Side-chain swaps in a nanobody against a Hyphomicrobium primase-like protein

Target, a primase-like DNA-binding domain-containing protein: MGDKVEELGWQVATFAADRLHPDEYSCVGSSAVWEAYLAWCRERHAVPLAFAVFHNEFEKVAEAVGMKRRQVGAHVNYDGVRVESTVTA

Starting nanobody: QVQLVETGGGLVQPGGSLKLSCAASGSVFFIIPMGWYRQAPGKQRELVATMIDEDRTFSEDSVKGRFTISRDNAKNTVYLQMNSLKPEDTAVYYCNALAISSTGGEYWGQGTQVTVSS

Here is the predicted structure of the unmutated complex.
């Protein structure tokens, strides 16, 4: 099973399971997902993936689980989910 | 509450086949299948097969070519197809998954017995 670096999809999937929750009346943007991911990494004292790498892996998770996504300009919105953010304020 | 339930185990002769299922029940909305593990009496639990996504799977050398992991997202179910079974495959098989749910997190099933003997 090897090095955790070789399991990029597992890290991103774990983040998704920890921070995303079903909510049919919500949507979440890719920037909000990214911010939650950075907070998730800080809590674990982990170095985050570069944005492009994270986004690519998160898109694979979203597709694999069937999240409805909408491209809005340079951003993506994911319907039917909300993201749990760490209280940082 | 999320619960993973394995089914499909049983007694089978060497060379036979079984298909294990791991279904999520409760308040689960999405399931991300992680893998199947097994534990033989007196041994440590060992990884059998994992699924990173539909295109990326991994199997232990001892089962490679014989066991295939797959999933059905519409049913929140992951499968392990086991072919060419051998007595050394005898074990309790557990599924492991992540869930995007109201509680989220990592979940394990209770296990299903697979016995391969003449």
């Amino acid at each position: 099973m090897g090095d955790k670096v070789e399991e990029l999809g597992w890290q991103v999937a774990t983040f998704a399971a920890d921070r995303l929750h079903p909510d049919e009346y919500s949507c979440v943007g890719s920037s909000a997902v990214w911010e939650a991911y950075l907070a998730w990494c800080r809590e674990r004292h982990a170095v985050p993936l570069a944005f492009a790498v994270f986004h690519n892996e998160f898109e694979k998770v979203a597709e694999a689980v069937g999240m409805k996504r909408r491209q809005v300009g340079a951003h993506v919105n994911y319907d039917g989910v909300r993201v749990e953010s760490t209280v940082t304020a | 509450q999320v619960q993973l339930v394995e089914t499909g185990g049983g007694l089978v002769q060497p060379g036979g086949s079984l298909k294990l299922s791991c279904a999520a029940s409760g308040s689960v909305f999405f399931i991300i299948p992680m893998g199947w593990y097994r534990q033989a009496p007196g041994k440590q639990r060992e990884l059998v097969a994992t699924m990173i996504d539909e295109d990326r799977t991994f199997s232990e050398d001892s089962v490679k070519g014989r066991f295939t992991i797959s999933r059905d997202n519409a049913k929140n179910t992951v499968y392990l197809q086991m072919n060419s079974l051998k007595p050394e495959d005898t074990a309790v098989y557990y599924c492991n998954a992540l869930a995007i749910s109201s509680t989220g997190g990592e979940y394990w099933g209770q296990g299903t017995q697979v016995t391969v003997s003449s």

The site is largely helical, running from target W10, A13 and A17 across to E57, K60 and V65, with L20, H21 and P22 along one edge. Nanobody residues are numbered sequentially, and each variant is made from the template, the best design so far. All structures and binding effects are computed, not measured.

1. I31P/F58I changes I31 in CDR1, which grazes target V65, and F58 in CDR2, which has no steady contact. Predicted binding is greatly improved, and both swaps enter the template. The pose shifts: I58 packs on target K4, E7 and W10, and binder F29 gains target V65, G66 and M67. P31 makes no steady contact but may shape the loop; neither swap can be credited alone.

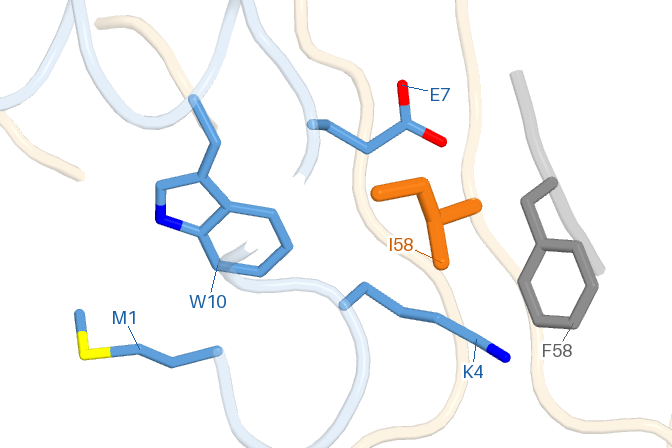
F58I near target K4, E7 and W10, with old side chains gray, new ones orange and target residues blue. Throughout, dashed lines are the polar contacts of just the one model drawn; the text counts only contacts that most of the models share.

2. I52L replaces a CDR2 residue lying against target E7 and G9. The variant underperforms in silico. L52 trades target E7 for W10, while binder F29 loses target P22, V65 and G66. Moving the side-chain branch may, in this template, disturb the seating of CDR1.

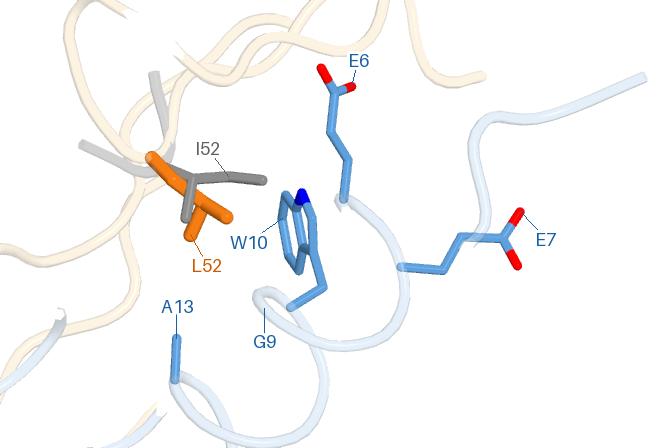
I52L with target E7, G9 and W10.

3. R56E/I58S alters two CDR2 residues: R56 forms a salt bridge with target E57 near the like charge of K60, and I58 packs on target K4, E7 and W10. The pair is expected to hurt badly. The pose shifts, with E56 bridging to target K60 but lying near E57, and S58 hydrogen-bonding to target E7. Charge reversal merely exchanges partners, and serine probably cannot replace the lost nonpolar packing.

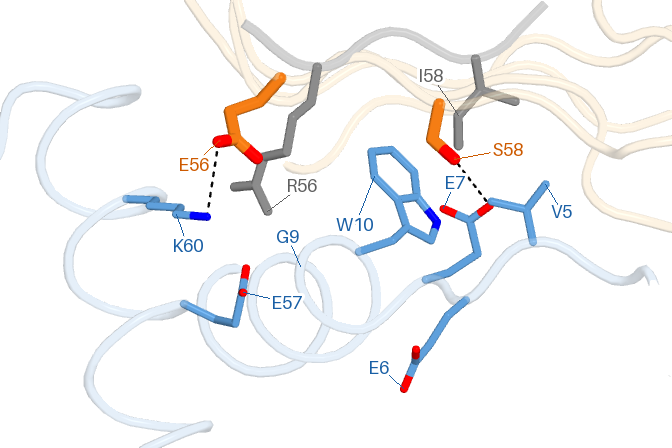
R56E/I58S with target E7, W10, E57 and K60.

4. P33W/R56Q/I58F/S101H changes P33 and I58, both against target W10, along with the salt-bridging R56 and CDR3's S101, whose backbone hydrogen-bonds to target H21. The result is far inferior by the score. No reliable pose emerges; crowding around target W10 is one possible cause.

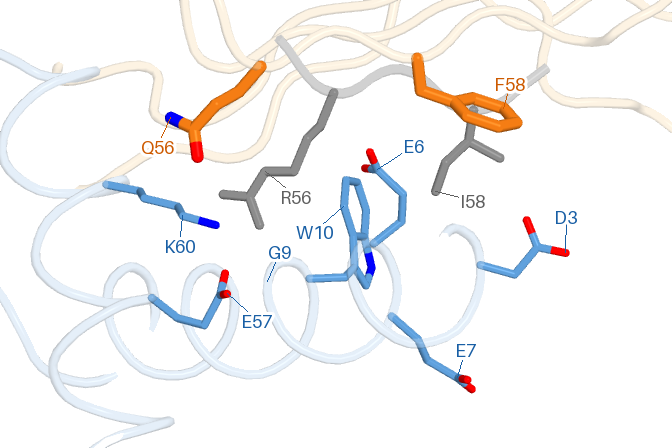
R56Q/I58F with target W10, E57 and K60.

5. F29V/F30L shrinks two CDR1 residues. F29 covers target P22, V65, G66, M67 and V81, while F30 packs on target V65 and shares a backbone hydrogen bond with it. Predicted binding is sharply reduced, and the model cannot place the nanobody with confidence. Valine is probably too small for the patch that F29 spans.

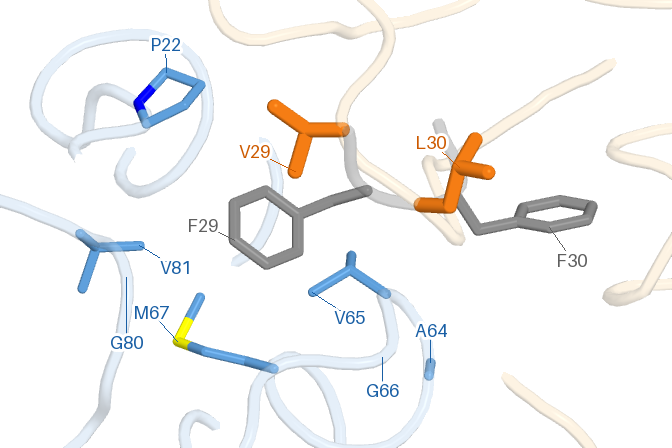
F29V/F30L laid onto the template's pose, with target P22, V65 and M67.

6. I32V/R56L/A99Q/I100V combines four swaps. I32 packs on target A13, V61 and V65, R56 pairs with target E57, A99 brushes target A17, and I100 contacts target A16 and L20 through P22. The variant underperforms severely in silico and has no dependable pose. Losing the salt bridge or trimming nonpolar packing could be responsible.

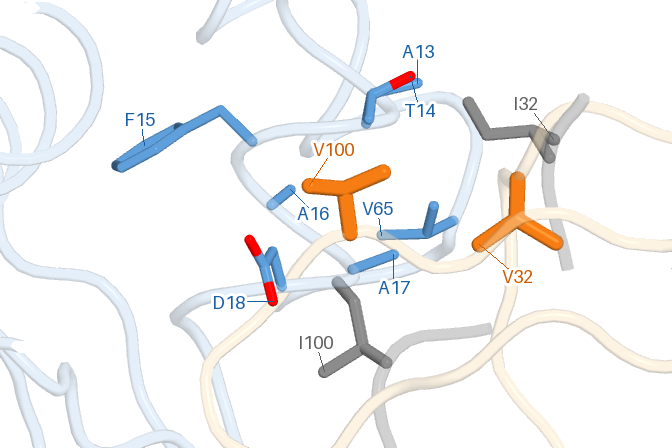
I32V/I100V laid onto the template's pose, with target A13, A16, A17 and V65.

7. I100L/S102G changes I100, at the target's L20 edge, and S102, whose backbone hydrogen-bonds to target H21. These swaps are expected to hurt greatly, and the docking becomes uncertain. Leucine's different shape or glycine's flexibility may unsettle CDR3.

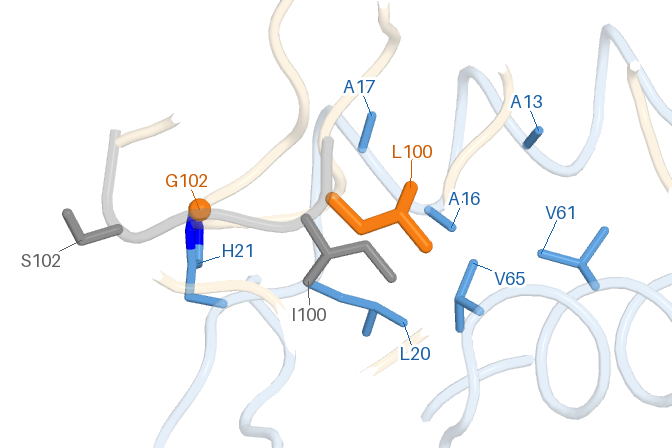
I100L/S102G laid onto the template's pose, with target A16, L20 and H21.

8. P33A/I52L/A99I/T103R changes P33 on target W10, I52 on target E7 and G9, A99 near target A17, and T103, which lacks a steady partner. The variant is superior by the score, and all four swaps are carried forward. A33 keeps target W10, L52 packs on target G9 and W10, and I99 and R103 only skim target A17 and H21, respectively. Binder I32 gains target A16 and A17, suggesting a closer fit to the helix. Since I52L alone was unfavorable, its companions either outweigh it or make room for it.

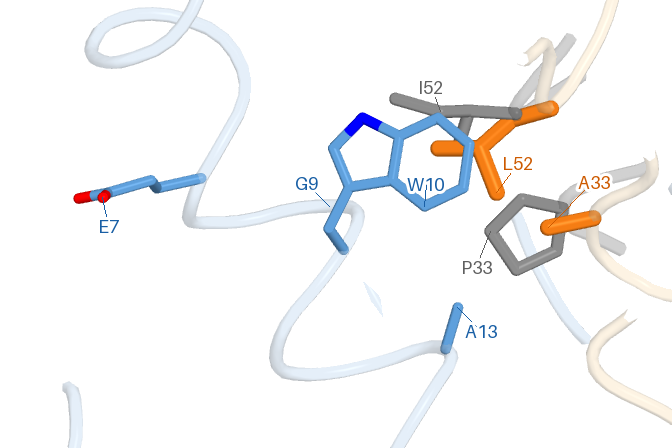
P33A/I52L with target G9, W10 and A13.

9. F30T/L98I replaces F30, on target V65, and CDR3's L98, on target A13 and A17. Predicted binding is essentially unchanged, so the template stays. T30 packs on target V65 and forms a backbone hydrogen bond with it, while I98 keeps only target A13. Position 30 apparently needs no aromatic ring, although opposing effects could be canceling.

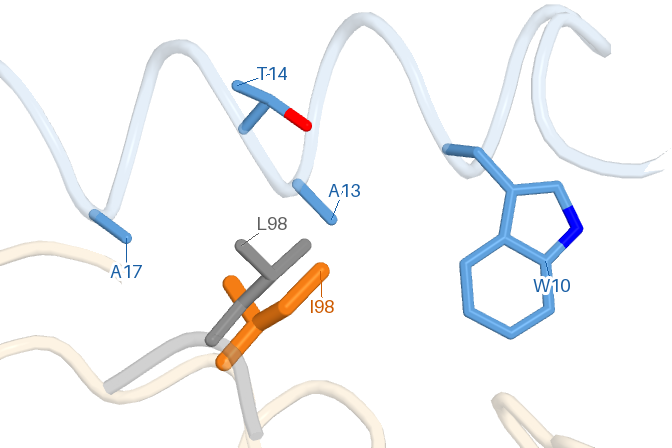
L98I with target A13, T14 and A17.

10. L52F/L98F puts rings in place of the leucines on target G9/W10 and A13/A17. The variant is much inferior by the score and finds no convincing pose. Glycine and alanine let the target helix come close, probably leaving little room for the added bulk.

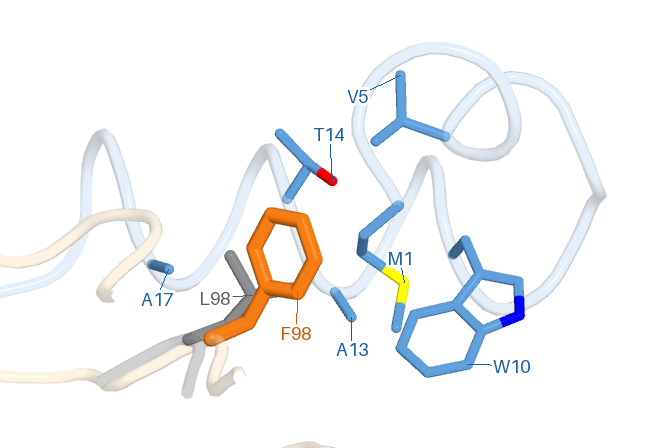
L98F with target W10, A13 and A17.

11. S101V/G105D changes two CDR3 residues that hydrogen-bond through their backbones, S101 to target H21 and G105 to the backbone of target A17. Predicted binding is steeply reduced, with no trustworthy pose. Aspartate may be repelled by target D18, or either swap may distort the loop.

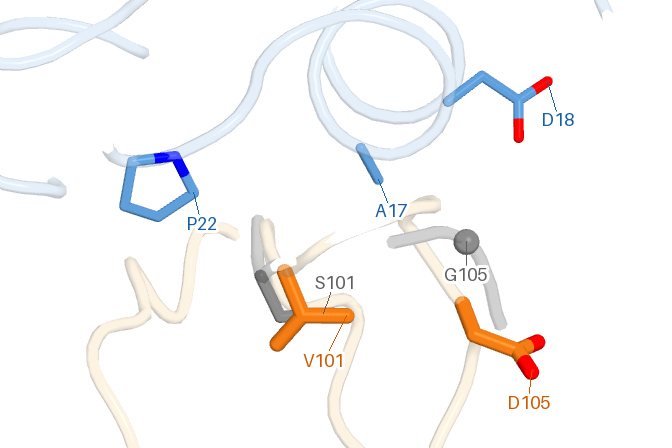
S101V/G105D with target A17, D18 and P22.

12. S101L/G104L again replaces the partner of target H21, now together with a glycine that lightly touches target A17. The pair underperforms by a wide margin in silico, and its placement is unresolved. The CDR3 turn may need small residues to present its backbone.

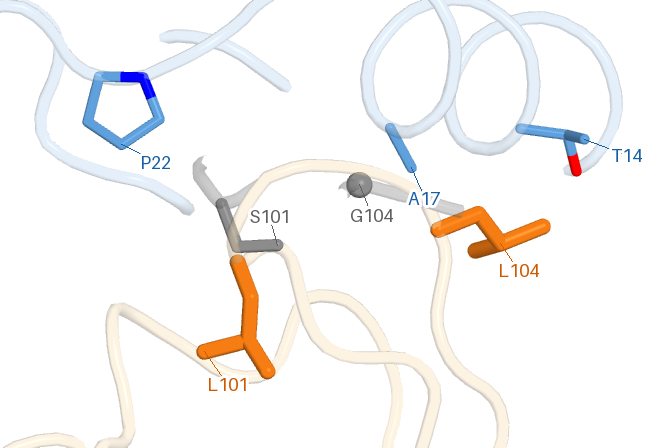
S101L/G104L with target T14, A17 and P22.

13. L52F/R56L changes the leucine on target G9 and W10 and the arginine paired with target E57. The combination is expected to hurt considerably. F52 moves to target A13, L56 rests on target E6, and binder I58 loses target W10. Losing the salt bridge and loosening CDR2's hold on the tryptophan probably both contribute.

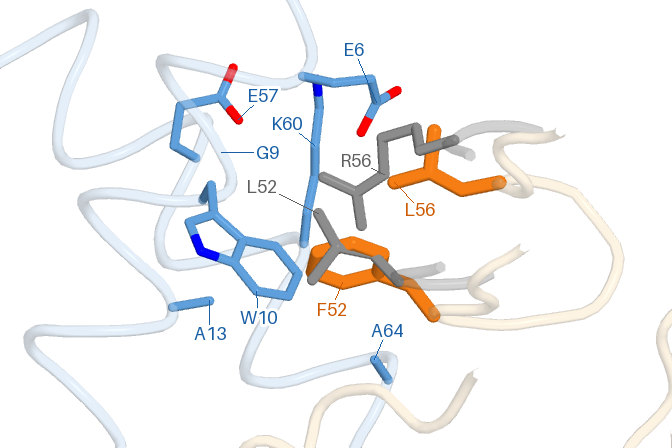
L52F/R56L with target E6, W10, A13 and E57.

14. I100Y/G105N enlarges I100, on target A16 and L20 through P22, and G105, backbone-bonded to target A17. The variant is far inferior by the score. Y100 gives up target A16 but reaches V65 and M67, and N105 hydrogen-bonds to target A17 and D18. Binder S102, however, loses its bond to target H21, and binder L98 leaves target A13. The new contacts seem to come at the cost of CDR3's fit.

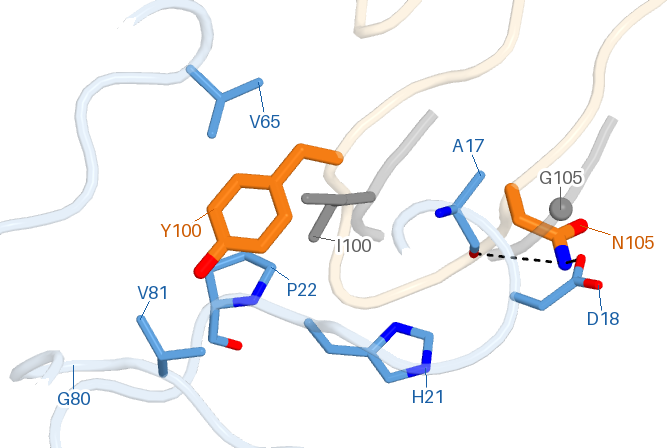
I100Y/G105N with target A17, D18, H21 and V65.

15. T50W/G104I adds bulk at T50, which packs on target W10, and at G104, which skims target A17. Predicted binding is heavily reduced, and no credible pose is found. Either larger side chain could hold the nanobody off the helix.

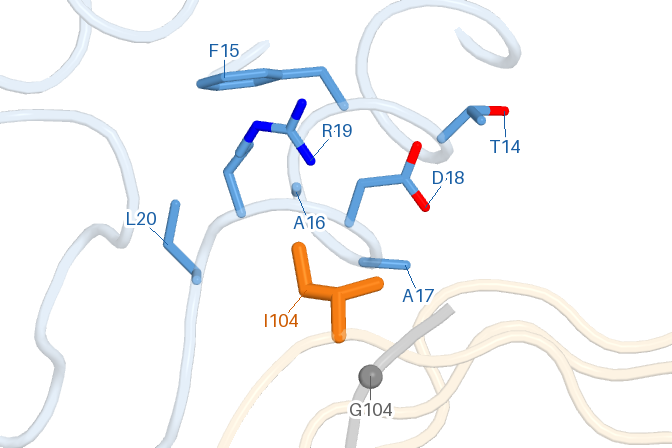
G104I laid onto the template's pose, with target T14, A17 and D18.

16. F30P replaces the ring lying against target V65. This variant outperforms the template in silico and takes its place. P30 retains target V65, and binder L98 regains target T14. The contacts explain little, but a second proline beside binder P31 may stiffen CDR1 in a suitable shape.

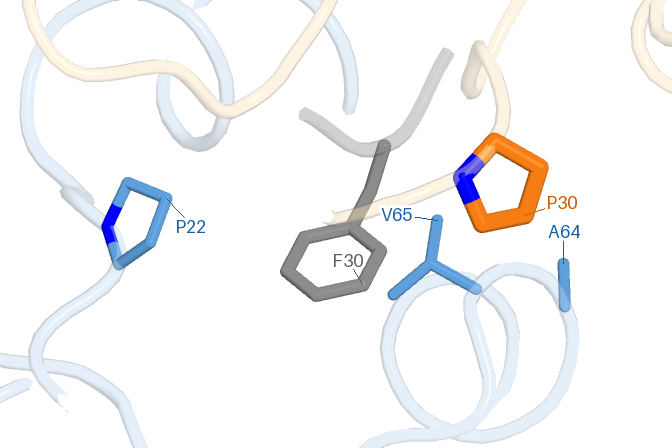
F30P with target P22, A64 and V65.

17. I32V shortens the residue packed on target A13, A17 and V61. Predicted binding is about the same, and the swap is not kept. V32 holds target A13 and V61, although both it and binder L98 lose target A17. This tolerance suggests that I32V was not the main problem in variant 6.

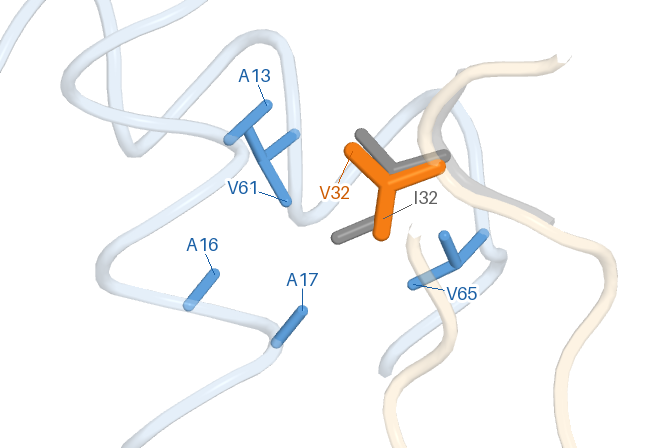
I32V with target A13, A17 and V61.

The best design is variant 16, which carries F30P/I31P/P33A/I52L/F58I/A99I/T103R. Its interface is modelled with confidence, and its predicted binding is greatly improved over the start.

Final nanobody: QVQLVETGGGLVQPGGSLKLSCAASGSVFPPIAMGWYRQAPGKQRELVATMLDEDRTISEDSVKGRFTISRDNAKNTVYLQMNSLKPEDTAVYYCNALIISSRGGEYWGQGTQVTVSS

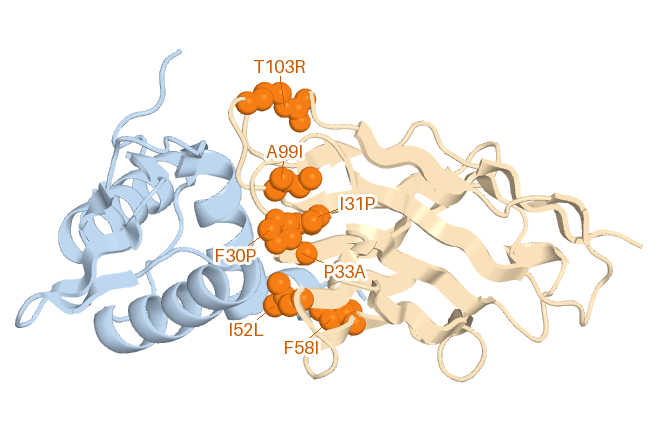
The final complex, with the target pale blue, the nanobody pale orange and side chains that differ from the start as orange spheres.

The predictions favor moderately sized, mostly aliphatic side chains along the target's W10 helix: binder T50, L52 and I58 around W10, and binder I32 and L98 over A13 and A17, with valine tolerated at 32. In CDR1 they favor a broad ring at 29, spanning target P22, V65, M67 and V81, followed by proline against target V65. Binder R56 supplies the salt bridge to target E57. In CDR3, I100 fits the target's L20 edge, while the small S101, S102 and G105 offer backbone hydrogen bonds to target H21 and A17.

The changes to avoid are aromatic bulk at binder positions 33, 50, 52, 98 and 100, loss of R56, shrinking F29, and larger residues at 101, 104 and 105. These were all tried in combination with other swaps, so each individual warning remains an inference.